Biochemist: The target is a beta-lactamase-related domain-containing protein from Falsiroseomonas bella, possibly just one domain of it, and the binder is a 67-residue minibinder.

Target sequence: MGLDSITHILADLLAGMDAQEVMLWRRAVPAPAELLCRVGRPADGALPFPDVENGFAGTRFTEQGHLALAALDAPGGLLVIAARRDAPFGDRDAKALRSVLHALAVSKI

Starting binder sequence: LTEDDRKQLRAFRRVKREAERFIARVKDPQFKSDLKSLLKELEKNPLGKKAEAGIRRLAFIIREGSQ

Predicted structure:
């Protein structure tokens, strides 16, 4: 799967979730986390890599705004996806993110 | 309904049929549950720009999950 396809699915998430920003990371310990793709408007400064475990789907409130988050193990490492906006997300939003990670985990990214 | 709305409903009906077949084959209970929830949400409101993005997301998941 190429960067264009990843960008398109993140843009679909941005629109579908009313998010301001959507980000996808990969972490393969011991290497530092890598931002694979980002769409939307960045916060004032970079959002730090969310330290969440495999299978996580949930929400957080941070200095940069409200987050919906999901994480899932993939062959290349842990994939983490976050959506950010100024209003709270619900659990369904985090599960929507996790469903996309399931598809990405079986893809070559 | 507009012609754009009718096109979107036709697209949704196609994707829904494919999604139901794919979901029936999904073995991971978490993935299966997440997909059922997405489909149920789209069934309630399959029109508008947010739903259009959701339909494309569902089509993406099925396409990638089938490879």

Where do they meet?

Structural biologist: Mainly along two helical stretches of the target, around Ile9 to Gly16 and Arg92 to Leu104. The binder's second helix lies against target Lys95, Arg98, Ser99 and His102. Its third covers a nonpolar patch that includes Ile9, Leu13, Val100 and Ala103, and forms salt bridges to Asp12 and Asp18. All structures and outcomes here are computed, not measured.

Biochemist: Taking the starting design as the parent sequence, what does F31D do?

Structural biologist: F31D is predicted to destabilize the complex severely. The binder's Phe31, in the second helix, rests against target Ser99 and His102, whereas with aspartate the model cannot place the binder reliably. A short, charged side chain may be too costly to desolvate there.

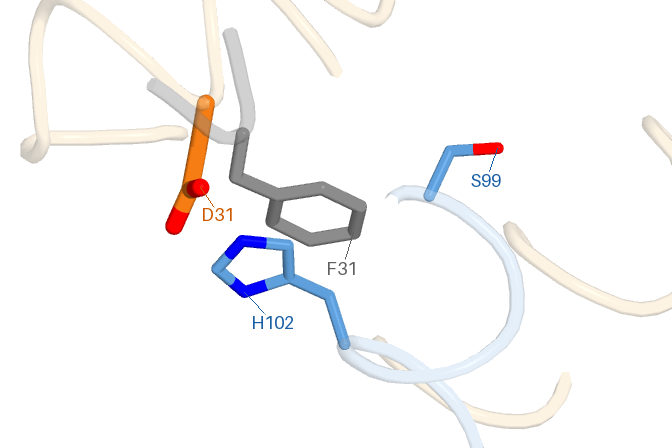
F31D laid onto the parent's pose near target Ser99 and His102, with the old side chain gray, the new one orange and target residues blue. Each close-up shows one of several predicted models, with close polar atoms joined by dashes; the description keeps to bonds found in a majority of the models.

Biochemist: What about F60I, in the third helix?

Structural biologist: F60I ranks far worse. The binder's Phe60 spans target Met1, Ile9, Ala103 and Leu104, and isoleucine trades them all for Asp12. Binder Leu38 gains a contact with target Ala96, but binder Lys50 loses Asp18, salt bridge included, and binder Ala53 loses Asp12. The smaller, branched side chain probably cannot fill the ring's space.

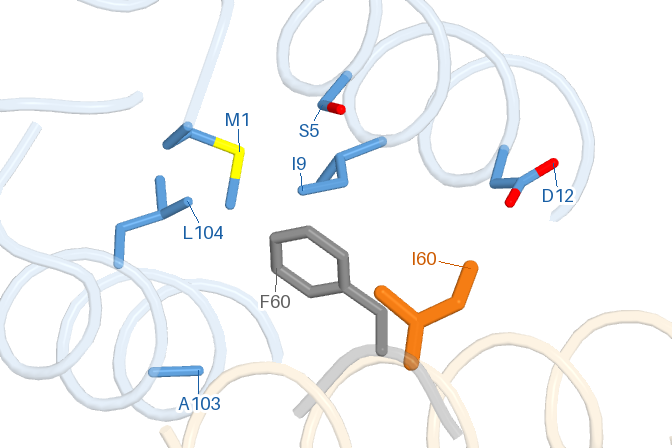
F60I with target Met1, Ser5, Ile9, Asp12, Ala103 and Leu104.

Biochemist: And F60Y?

Structural biologist: F60Y is also expected to be a much weaker binder. Tyrosine keeps target Met1, Ile9 and Ala103 but loses Leu104. I infer that this nonpolar spot is particular about shape and has trouble accommodating an added hydroxyl.

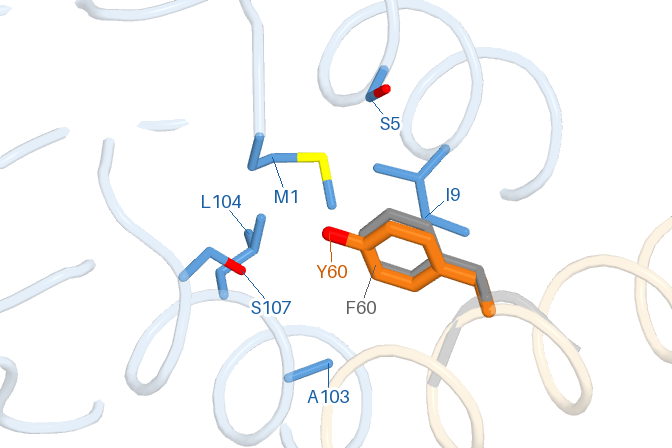
F60Y with target Met1, Ser5, Ile9, Ala103, Leu104 and Ser107.

Biochemist: How does D34S fare, in the second helix?

Structural biologist: D34S is computed to be highly unfavorable. The binder's Asp34 lies against target Lys95 and forms a salt bridge with Arg98. The serine variant has no dependable binding geometry, plausibly because a hydroxyl cannot replace the negative charge facing those basic residues.

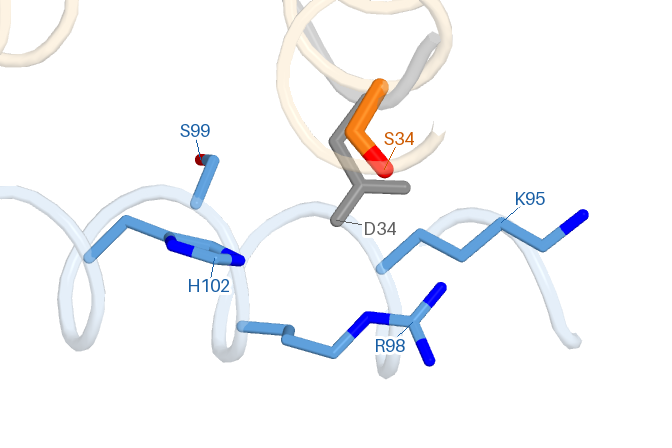
D34S laid onto the parent's pose, with target Lys95, Arg98, Ser99 and His102.

Biochemist: What happens with D34V?

Structural biologist: D34V ranks far worse too, and its placement is again uncertain. Valine could offer nonpolar contact to target Lys95, but no salt bridge to Arg98. A polar and a nonpolar replacement both fare badly, which points to the carboxylate. The parent sequence keeps Asp34.

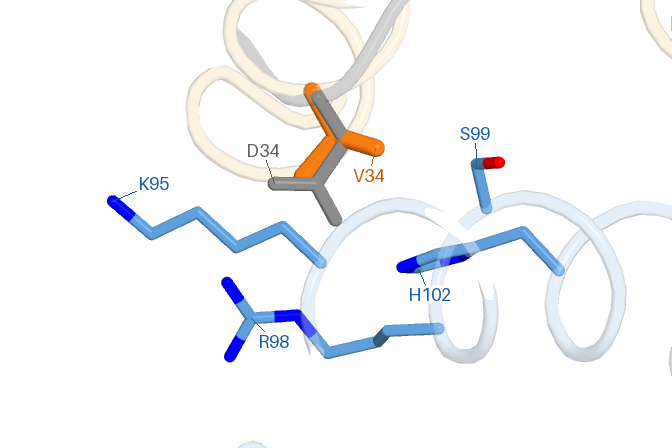
D34V laid onto the parent's pose, with target Lys95, Arg98, Ser99 and His102.

Biochemist: How does A53N compare, in the third helix?

Structural biologist: A53N is expected to be a weaker binder. The binder's Ala53 touches target Asp12, while asparagine touches Gly16 instead. Binder Lys50 also stops packing against target Asp18, so the larger side chain may nudge this end of the helix out of place.

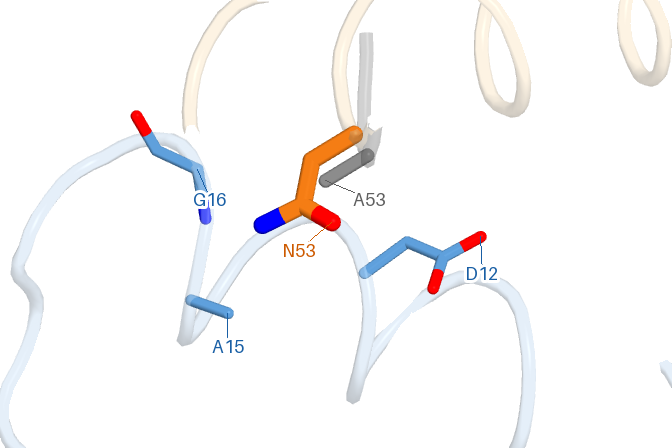
A53N with target Asp12, Ala15 and Gly16.

Biochemist: And A53K?

Structural biologist: A53K is computed to be unfavorable, even though lysine keeps target Asp12, forms a salt bridge with it, and reaches Ala15 and Gly16. As with asparagine, the packing of binder Lys50 against Asp18 disappears. That shared loss suggests a small residue suits position 53, and that extra contacts need not repay a disturbance nearby.

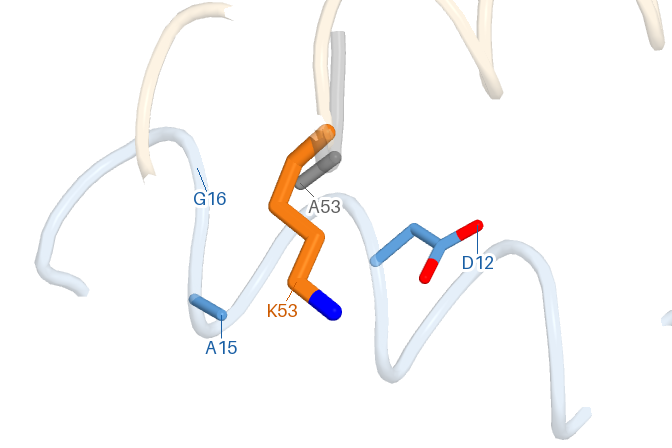
A53K with target Asp12, Ala15 and Gly16.

Biochemist: What does F31H do?

Structural biologist: F31H is predicted to stabilize the complex greatly, and it becomes the parent sequence. Histidine keeps the phenylalanine's contact with target His102 but lets go of Ser99, and binder Gln30 loses its hydrogen bond to His102. These losses don't explain the gain. Perhaps a somewhat smaller side chain fits more easily, provided it avoids aspartate's negative charge.

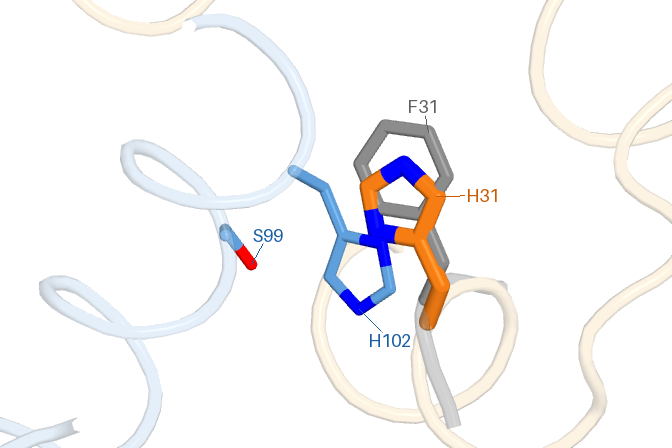
F31H with target Ser99 and His102.

Biochemist: On that background, what about R57I?

Structural biologist: R57I ranks better and is carried forward with His31. The binder's Arg57, in the third helix, lies against target Ile9, Leu13 and Val100, all nonpolar, without a salt bridge. Isoleucine keeps Ile9 and Leu13 and exchanges Val100 for Asp12. Binder Lys50 now reaches target Gly16 and binder Ala53 reaches Ala15, while binder Ile61 loses Ala103. A compact hydrocarbon probably suits this greasy surface better than a long, charged side chain.

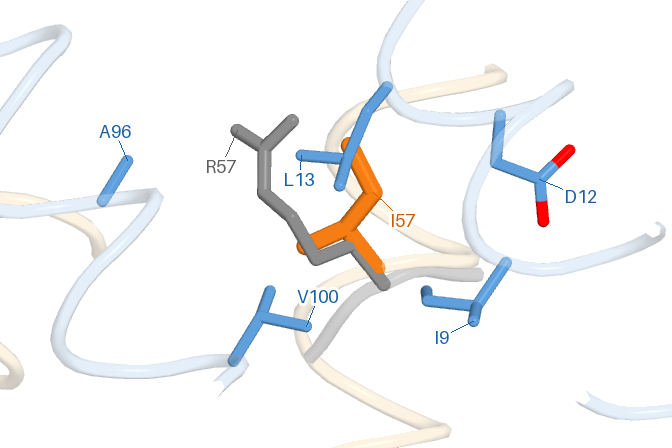
R57I with target Ile9, Asp12, Leu13, Ala96 and Val100.

Biochemist: How does H31L compare with this new parent sequence?

Structural biologist: H31L ranks about the same, so histidine stays. Leucine retains target His102 and restores the contact with Ser99. The position apparently needs neither a ring nor histidine's polar atoms, and a medium-sized, uncharged side chain seems enough.

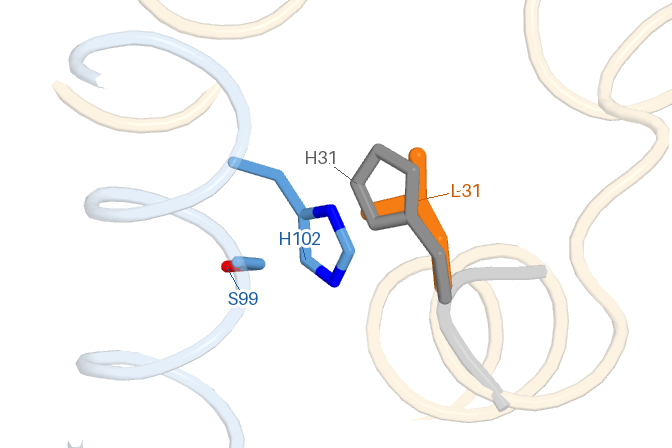
H31L with target Ser99 and His102.

Biochemist: And Q30D, next door?

Structural biologist: Q30D is computed to be roughly neutral and is not adopted. The binder's Gln30 lies against target Arg98 and hydrogen-bonds to it, whereas the shorter aspartate only grazes it. Either that bond contributes little, or attraction between the opposite charges makes up for it.

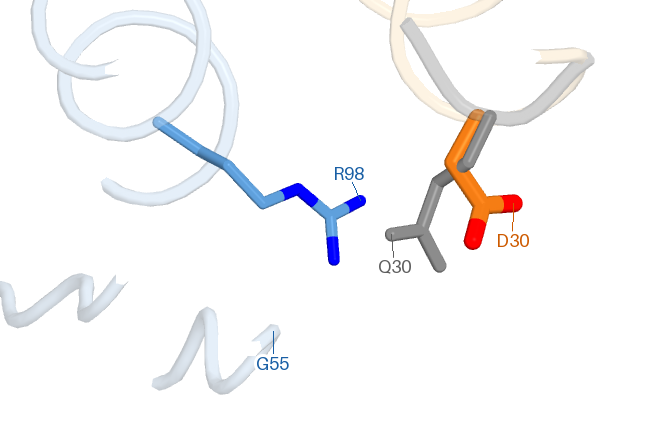
Q30D with target Gly55 and Arg98.

Biochemist: What does E64N do, near the end of the third helix?

Structural biologist: E64N is predicted to leave the stability of the complex essentially unchanged. The binder's Glu64 touches target Met1 and Ala103 and hydrogen-bonds to Ser107, while asparagine retains only Met1. Those lost contacts appear dispensable, though the parent sequence keeps glutamate.

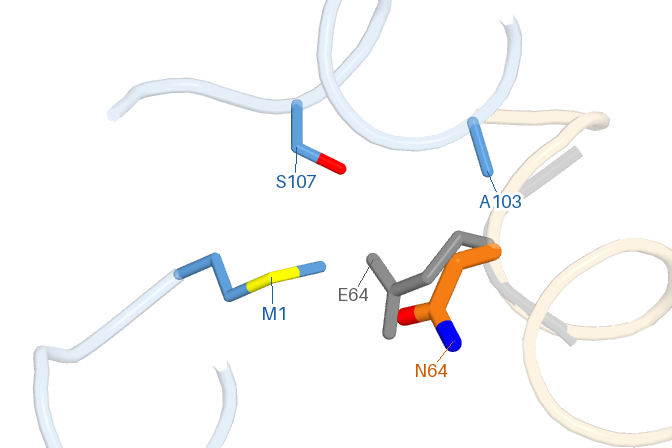
E64N with target Met1, Ala103 and Ser107.

Biochemist: What about R56L?

Structural biologist: R56L is expected to bind about as well as the parent sequence, which retains arginine. The binder's Arg56, in the third helix, forms a salt bridge with target Asp12, and leucine keeps the packing without the charge. Water may compete for this ion pair, leaving it little net value.

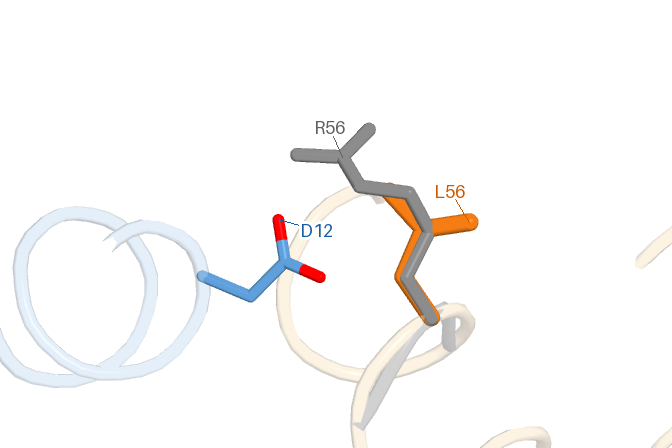
R56L with target Asp12.

Biochemist: How does I61Y fare?

Structural biologist: I61Y is predicted to destabilize the complex markedly. The binder's Ile61 sits against target Ser99 and Val100, and with tyrosine no convincing arrangement of the two proteins emerges. The long ring is probably too bulky where the third helix runs close to the target.

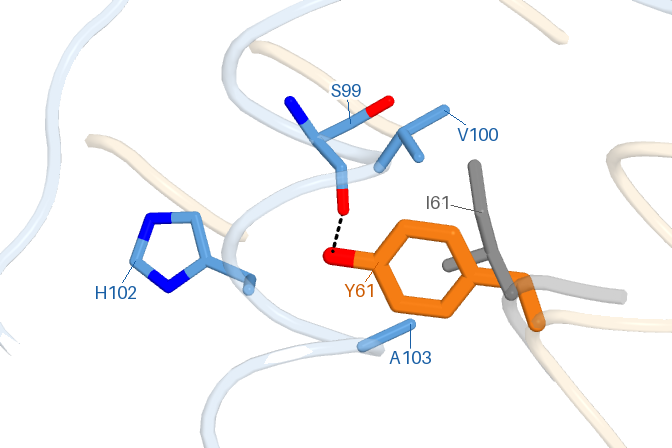
I61Y laid onto the parent's pose, with target Ser99, Val100, His102 and Ala103.

Biochemist: And I57W?

Structural biologist: I57W ranks worse, so isoleucine stays. Tryptophan keeps target Asp12 and Leu13, adds Gly16, Met17 and Ala96, and hydrogen-bonds to the backbone of Asp12, but it loses Ile9. Arginine also touches Ile9 and ranks below isoleucine, so that contact cannot be the whole story. A compact nonpolar fit seems to matter more than reach.

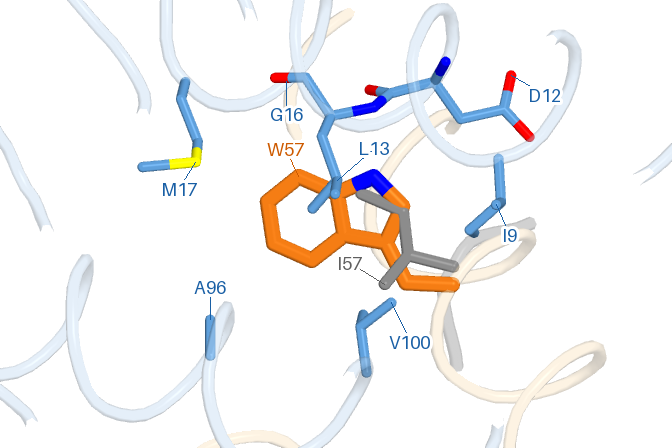
I57W with target Ile9, Asp12, Leu13, Gly16, Met17, Ala96 and Val100.

Biochemist: What happens with A24E, in the first helix?

Structural biologist: A24E is computed to make little difference and is not kept. Neither alanine nor glutamate at this binder position makes a lasting contact with the target, so the added charge presumably has little to act on.

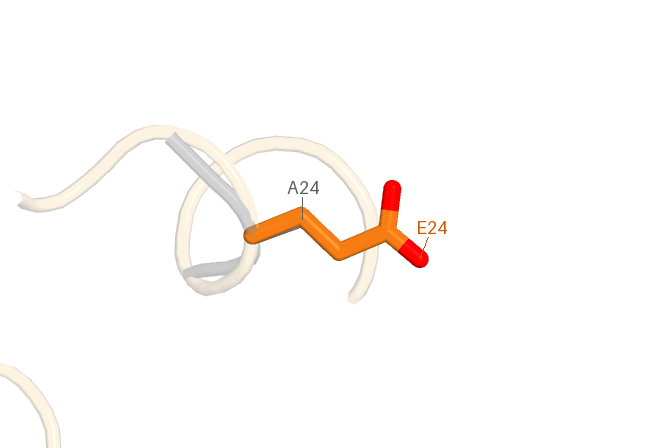
A24E, with no target residue close enough to be drawn.

Biochemist: What does E64V do?

Structural biologist: E64V ranks level with the parent sequence, which stays as it is. Valine packs against target Met1, Ala103 and Ser107, but its side chain cannot make glutamate's hydrogen bond to Ser107. Acidic, neutral polar and nonpolar residues all perform alike here, suggesting a tolerant edge of the interface.

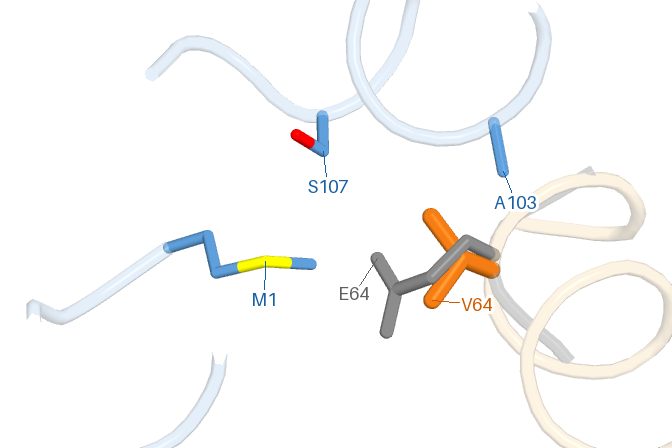
E64V with target Met1, Ala103 and Ser107.

Biochemist: Which design comes out best overall?

Structural biologist: The one carrying F31H+R57I. It ranks far better than the starting design, with the larger step coming from F31H, and its interface is predicted with confidence. That interface also shows a salt bridge from binder Glu41 to target Arg92, with binder Lys44 still near that like charge, but no variant tests either position.

Final binder sequence: LTEDDRKQLRAFRRVKREAERFIARVKDPQHKSDLKSLLKELEKNPLGKKAEAGIRILAFIIREGSQ

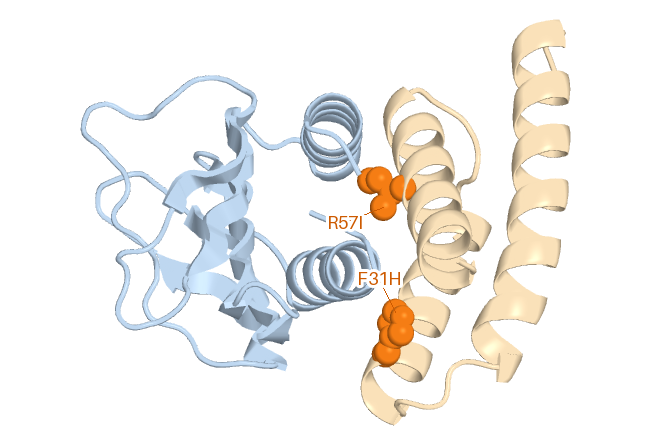
The whole final complex, with the target pale blue, the binder pale orange and the side chains that differ from the start as orange spheres.

Biochemist: So what does this target want from a binder?

Structural biologist: The predictions favor a closely fitted nonpolar face on the third helix: Phe60 over target Met1, Ile9, Ala103 and Leu104, Ile61 against Ser99 and Val100, and a compact hydrophobic residue such as Ile57 against Ile9 and Leu13. Binder position 53 does best small. On the second helix, they favor Asp34 paired with target Arg98, and histidine or leucine at position 31 beside target His102. Binder positions 24, 30, 56 and 64 tolerate the mutations tried.

They disfavor removing the charge at binder position 34, putting aspartate at 31, replacing Phe60 even with tyrosine, and adding bulk at 53, 57 or 61. Extra contacts alone are a poor guide, because this site appears to reward the right size and chemistry at a few positions.